# A two-helix minibinder against eIF5A

The starting design was a 63-residue minibinder that laid two helices across the strands and loops of its target, eukaryotic translation initiation factor 5A (eIF5A).

Target sequence: MSDEEHQFESKADAGASKTFPQQAGTIRKNGYIVIKNRPCKVVEVSTSKTGKHGHAKCNFVGIDIFNGKKLEDIVPSSHNSDVPHVTRTDYQLLDITEDGFVSLLTDNGDTKDDLRLPTDDALLKQLKDGFAEGKDLIVSVQCAMGEEQICGLKDIGPK

Starting binder: SREEIEELFHIVYRAFRRELLELRARKAAGEDPNAEEEIRILYEIFRALVKALQAAAEAAENQ

The two are predicted to dock like this:
């Protein structure tokens, strides 16, 4: 029964939904790649061949999508690299608690309470100010490789 | 209509937010020893209302 069809309920196996393999030569700028176990957005790709017998290699420069650090990797063009599944989900903001967490309304009417306030100063200020002003706010949450972070905010106000 | 259901959701959401903020303020001031339980009940009522509105919106989709 437990093939890989139930991606988030079964045991951990290579296909369990965190990453998928993709040939390095096909990974493009603005795509995603795992570097040093971090989900990264590719900001530069260069390809080189060394000598007349050298094989093409891809040099990736990525930015960690959560902590913003620059990471680099060099992979033979014909080899597979891991690519993270990156998802973005919007939730209605319900509450900001005194201990620095948010409460969000999920698609099915339940609440999600396990995310901390964002650490980016501008986003944090925007979120706190909008909440205090009574705005109807949509919080965007980015998820990859078992990590989640608030990455955006929209004011939807009364219609 | 669908527009009316969306309007009702926003009314419910704002009422929820107003009540929640008031309850948290009273809890912080020590003025309501039952505030935590009242907050829990408020969330339960809100979730039930949201699910009812979602069901009504689905029912109205092909009316």

Every structure here, and every gain, loss or tie, was estimated by computation rather than measured.

On the binder's first helix, Phe9, Tyr13 and Phe16 covered a patch formed by the target's Gln92, Leu94 and Leu105. Farther along, Arg17 reached target Phe131, and Arg24 paired with target Asp95. The second helix brought Phe46 and Val50 to the same leucine patch, while Tyr43, Arg47, Lys51 and Gln54 followed the target from Ser103 to Thr111.

Each step made one or two swaps in the parent, meaning the best binder so far, and only an improvement was carried forward.

## The edges of the site

The first step examined target binding with Arg24→Pro and Arg47→Tyr, and the prediction was a loss relative to the parent. Arg24 had formed a salt bridge with target Asp95, and Arg47 had rested on target Asp110 and Thr111. The variant could not be placed reliably. Proline may have disturbed the helix, and both swaps removed positive charge near an aspartate, so either could have been responsible.

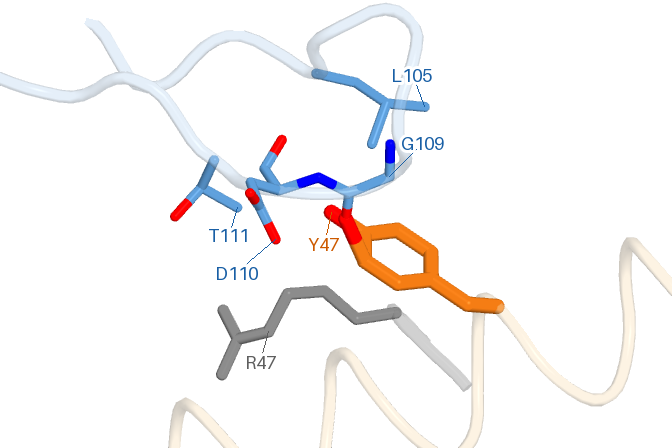
Arg47→Tyr near target Asp110 and Thr111, with the old side chain in gray, the new one in orange and target residues in blue. These views use one predicted model apiece and draw its polar contacts as dashes; the text follows the consensus of the predictions, so the two can differ.

Following Gln54→Leu, the target was predicted to be bound better than by the parent. A hydrogen bond to the backbone of target Asp107 gave way to packing against Asn108. Binder Val50 also gained contact with target Gly109, while Phe9 lost touch with target Gln92. Nonpolar packing may have suited this loop better than a hydrogen bond for which water competes. Leu54 was kept.

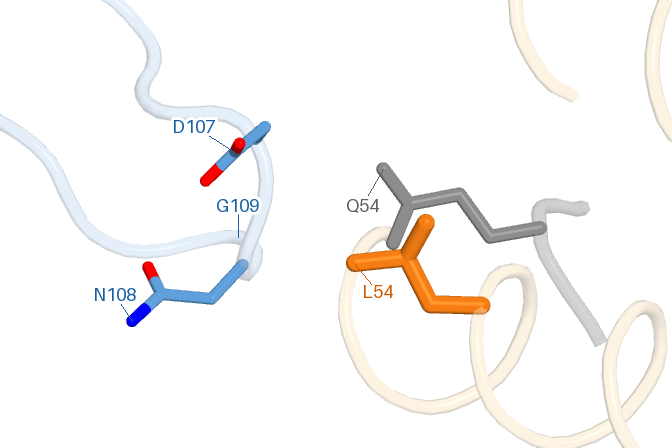
Gln54→Leu beside target Asp107, Asn108 and Gly109.

## The leucine patch and its surroundings

Against this new parent, Tyr13→Asn was predicted to make a far poorer binder. The tyrosine had lain against target Gln92 and Leu94 and hydrogen-bonded to the backbone of Leu93. No dependable pose emerged for the variant, but asparagine was probably too short to supply both the packing and the bond.

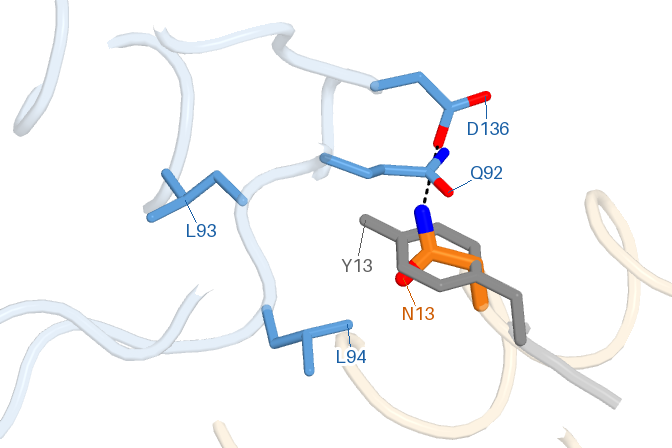
Tyr13→Asn with target Gln92, Leu93, Leu94 and Asp136.

For Arg17→Ala, the computed result was a large loss of binding. The arginine had leaned on target Phe131, and without it the binder's position was uncertain. Arginine offers a long packing surface as well as a charge, and alanine's methyl group presumably could not span that distance.

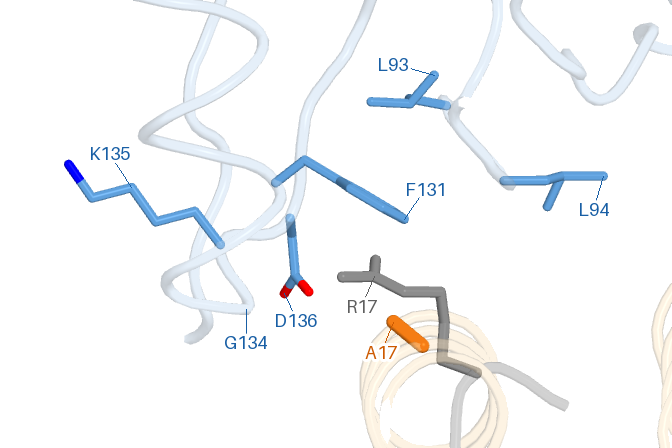
Arg17→Ala near target Phe131, Gly134, Lys135 and Asp136.

After Lys51→His, the target was expected to be held less well. Histidine still touched target Gly109, but the salt bridge to Asp110 became a hydrogen bond. Binder Arg17 gained a bond to the backbone of target Phe131, apparently without making up the difference. Histidine is mostly neutral, which suggested that a full positive charge mattered here.

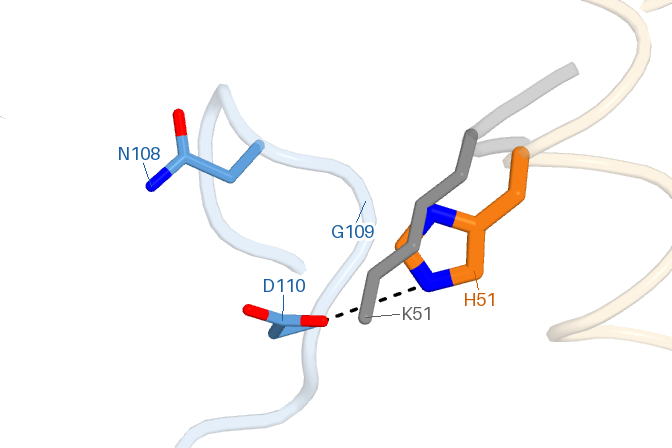
Lys51→His beside target Asn108, Gly109 and Asp110.

Phe16→Tyr was predicted to leave the binder much weaker than the parent. Phenylalanine had sat against target Leu94, and the variant had no trustworthy placement. The only addition was a hydroxyl, which may have crowded the site or been buried without a partner.

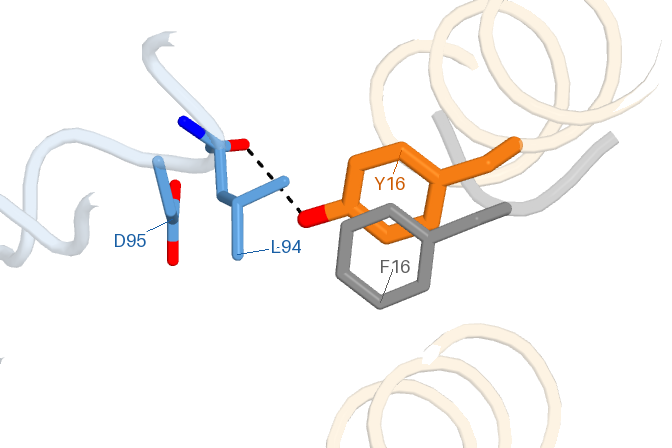
Phe16→Tyr beside target Leu94 and Asp95.

Binding was next examined with Tyr13→Trp and Leu20→Ser, and the estimate fell far below the parent's. Tryptophan lacked the hydroxyl with which tyrosine could reach the backbone of target Leu93, and serine lacked the bulk that leucine had set against target Asp95. With no credible model of the complex and two changes at once, the cause stayed open.

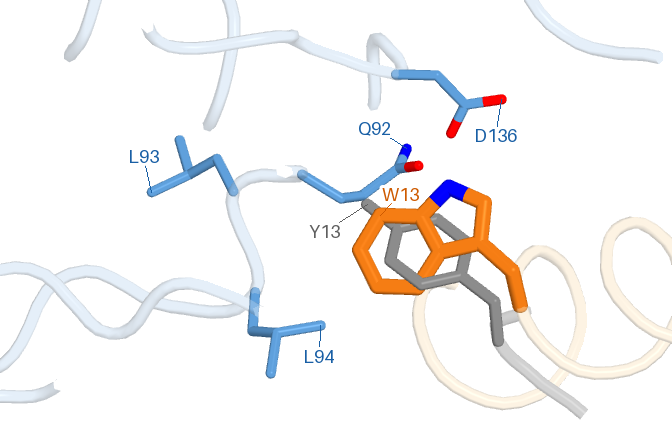
Tyr13→Trp with target Gln92, Leu93, Leu94 and Asp136.

Following Leu20→Val and Val50→Phe, modelled binding was far worse than the parent's. Leu20 had touched target Asp95, and Val50 had fitted against target Leu105 and Gly109. The new contacts could not be established. A phenyl ring may have been too large for the valine's space, although this step alone could not separate the swaps.

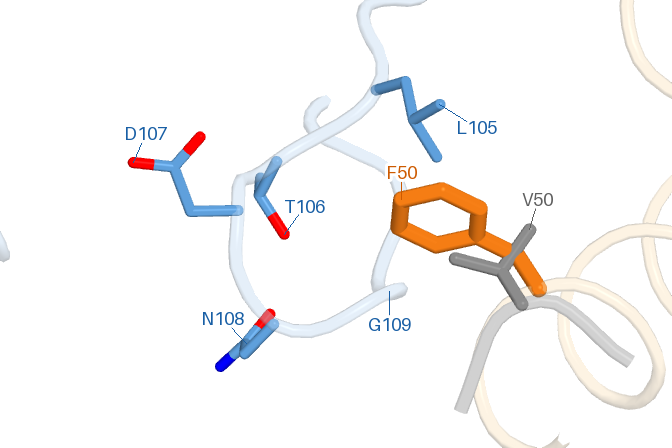
Val50→Phe beside the target segment from Leu105 to Gly109.

Together, Leu21→Met and Phe46→Trp were predicted to give a much poorer binder. Leu21 had met target Phe131, while Phe46 had spanned target Leu94 and Leu105. The variant found no convincing pose. Both replacements were hydrophobic, so the trouble plausibly lay in shape, whether the larger indole or the more flexible methionine.

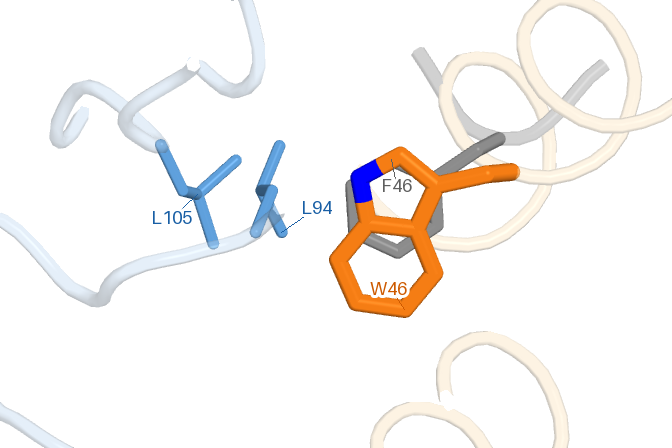
Phe46→Trp with target Leu94 and Leu105.

## Along the strands, around Gln92 and Asp95

With Phe9→Tyr and Tyr43→Phe, the computed result was a gain in binding over the parent. Tyr9 kept the contact with target Leu105 and added packing and a hydrogen bond to Gln92. Phe43 gave up the hydrogen bond to target Ser103 but extended its packing to Leu94 and Asp95. Elsewhere, binder Arg17 bonded to the backbone of target Phe131, and Val50 left target Gly109. Neither swap could be credited alone, and both went forward.

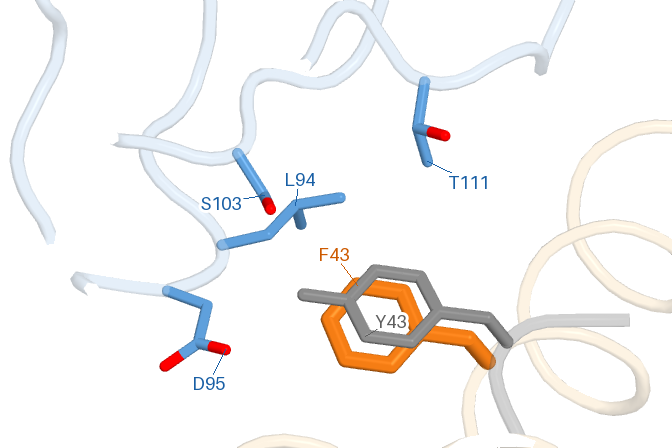
Tyr43→Phe among target Leu94, Asp95, Ser103 and Thr111.

After Phe43→Lys, the target was predicted to be bound about as well as before. Lysine lost the ring's contacts with target Leu94 and Thr111, but formed a salt bridge with Asp95 and a hydrogen bond with Ser103. Polar bonds seemed to make up for the lost packing, and the parent kept Phe43.

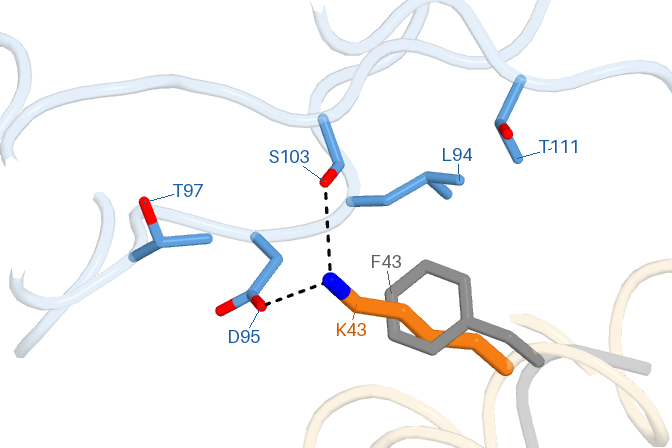
Phe43→Lys among target Leu94, Asp95, Thr97, Ser103 and Thr111.

Against the parent, Phe16→His with Leu54→Lys was predicted to make a far weaker binder. The old side chains had rested on target Leu94 and Asn108, respectively, and the new arrangement remained unresolved. Each swap put a polar group where a nonpolar one had packed, a likely cost at either site.

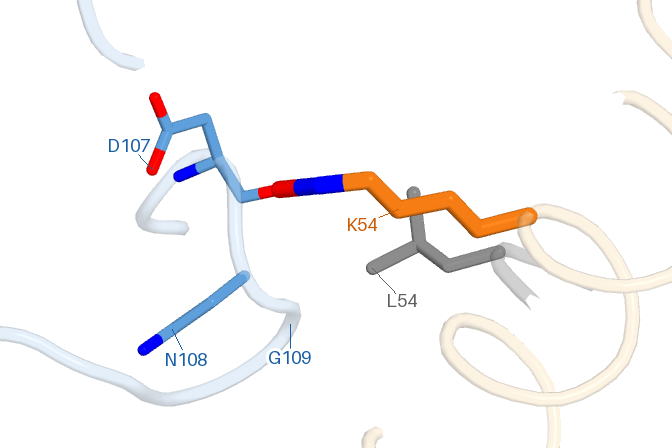
Leu54→Lys beside target Asp107, Asn108 and Gly109.

Leu20→Val was then examined alone, and predicted binding improved. Valine touched target Asp95 as leucine had, while binder Arg17 gained contact with target Leu94, and Lys27 with target Glu98. The shorter side chain may have let the helix settle differently. Val20 was kept, and its success pointed toward Val50→Phe as the problem in the earlier pair, though the parent had since changed.

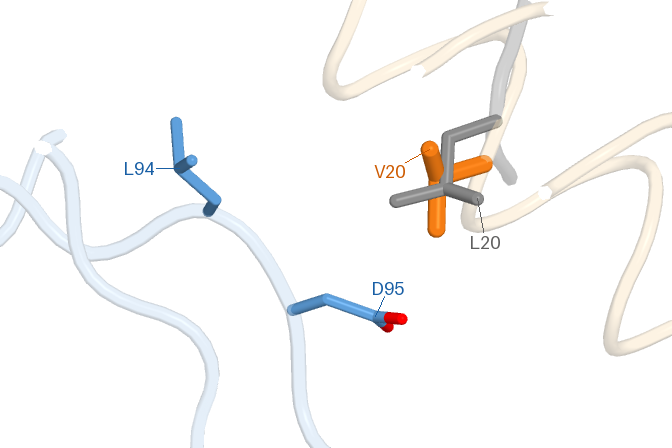
Leu20→Val beside target Leu94 and Asp95.

Following Val20→Asn and Ala56→Leu, the target was expected to be bound less tightly. Asn20 hydrogen-bonded to target Asp95, but binder Arg17 came away from target Leu94, and Phe43 from target Thr111. Neither residue at position 56 made a lasting contact with the target. The new bond perhaps failed to repay the lost packing, although an indirect effect of Leu56 remained possible.

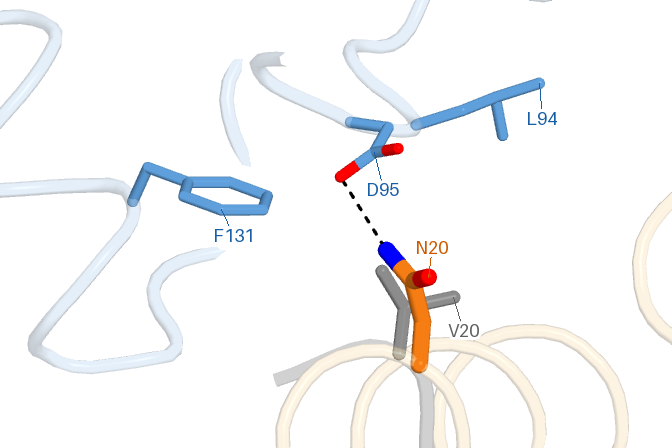
Val20→Asn with target Leu94, Asp95 and Phe131.

Phe16→Trp with Phe43→Tyr was predicted to make a better binder than the parent. Trp16 presented a broader ring to target Leu94, and Tyr43 exchanged its contact with that leucine for hydrogen bonds to target Asp95 and Ser103. Binder Tyr13 moved its backbone bond from target Leu93 to Leu94 and withdrew from Gln92 and Asp136, while binder Arg24 reached target Glu98. Both swaps entered the parent.

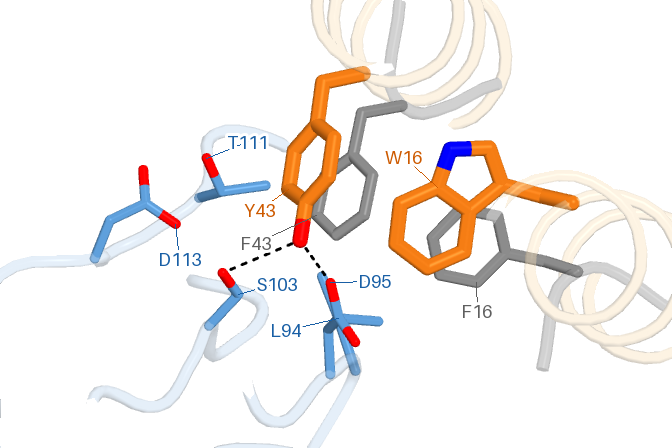
Phe43→Tyr and Phe16→Trp with target Leu94, Asp95, Ser103 and Thr111.

When binding was examined for Tyr9→Phe and Trp16→Phe, the prediction was a large loss. Both rings retained their packing partners, but the hydrogen bond to target Gln92 disappeared. Binder Tyr13 returned to its earlier contacts, Arg24 lost target Glu98, and Val50 lost target Gly109. The hydroxyl at position 9, the larger ring at 16, or both appeared to matter.

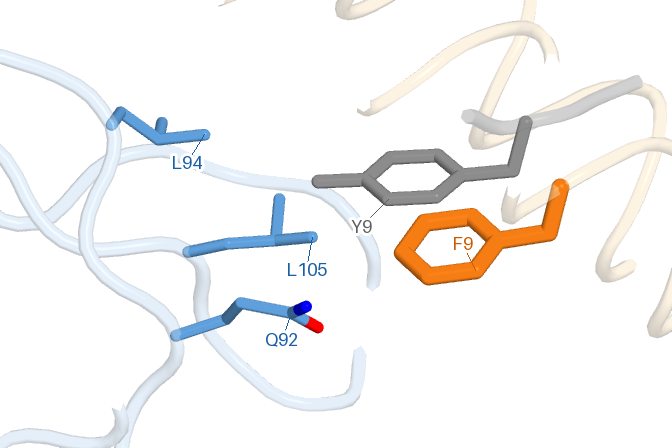
Tyr9→Phe with target Gln92, Leu94 and Leu105.

## Beside Ser103 and Thr111

Following Arg47→Lys, modelled binding was about equal to the parent's. Lysine lay against target Asp110 and Thr111 as arginine had, but without the hydrogen bond to Thr111. A long, positive side chain seemed sufficient here, and Arg47 stayed.

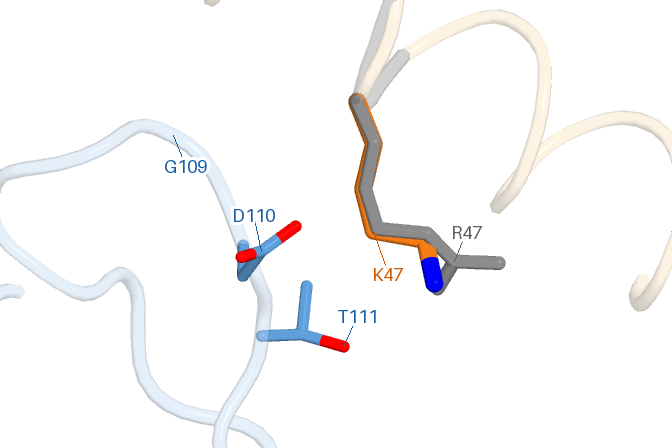
Arg47→Lys beside target Gly109, Asp110 and Thr111.

Against the parent, Tyr43→Phe alone was predicted to leave a far poorer binder. The ring regained target Leu94 but lost its hydrogen bonds to Asp95 and Ser103. Binder Tyr13 shifted its bond back to target Leu93, while Arg24 and Val50 lost target Glu98 and Gly109, respectively. This step isolated the hydroxyl and showed its predicted value in this parent. The earlier gain involving Phe43 may therefore have come from Tyr9, or the preference may have changed once Trp16 and Val20 were present.

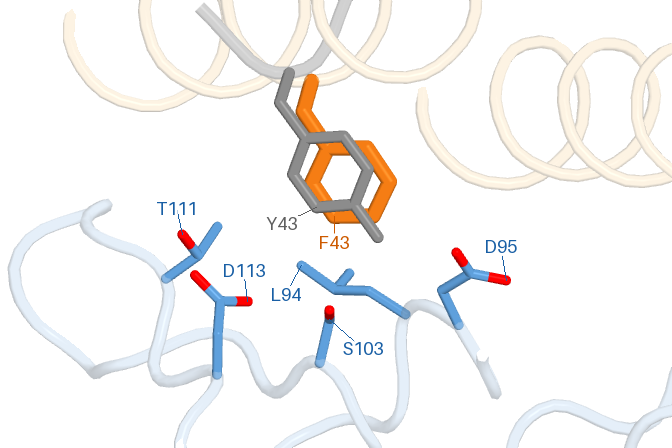
Tyr43→Phe among target Leu94, Asp95, Ser103, Thr111 and Asp113.

## The whole interface

The best design carried Phe9→Tyr, Phe16→Trp, Leu20→Val and Gln54→Leu. Its interface was modelled with confidence, and it was predicted to bind far better than the starting design.

Final binder: SREEIEELYHIVYRAWRREVLELRARKAAGEDPNAEEEIRILYEIFRALVKALLAAAEAAENQ

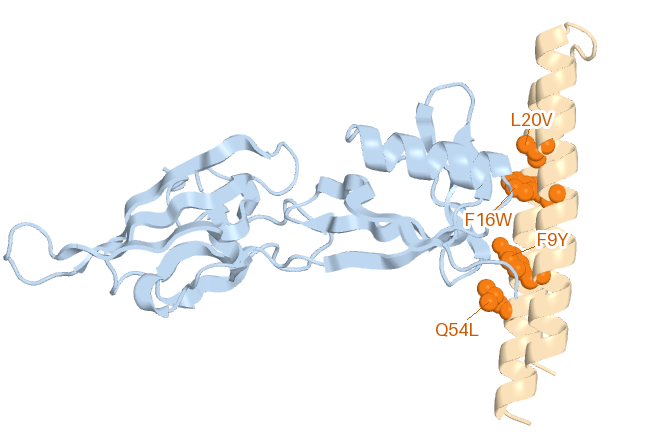
The final complex, with the target in pale blue, the binder in pale orange and the side chains that differ from the start as orange spheres.

The predictions favored aromatic cover over the target's Leu94 and Leu105, supplied by binder Tyr9, Tyr13, Trp16 and Phe46, with a compact Val50 alongside. Hydroxyls suited places with a partner: Tyr9 by target Gln92, Tyr13 by the target backbone and, most clearly, Tyr43 by target Asp95 and Ser103.

Around that center, they favored small, nonpolar Val20, Leu54 against target Asn108, and the long reach of Arg17 to target Phe131. Positive side chains at binder positions 24, 27, 47 and 51 complemented the target's Asp95, Glu98 and Asp110, with lysine serving about as well as arginine at 47.

The single swaps argued against shortening binder Tyr13 or Arg17, putting tyrosine at 16 or histidine at 51, and removing the Tyr43 hydroxyl from the final interface. Paired swaps gave less certain warnings against proline at 24, small polar residues at 20, and bulkier side chains at 13, 46 and 50.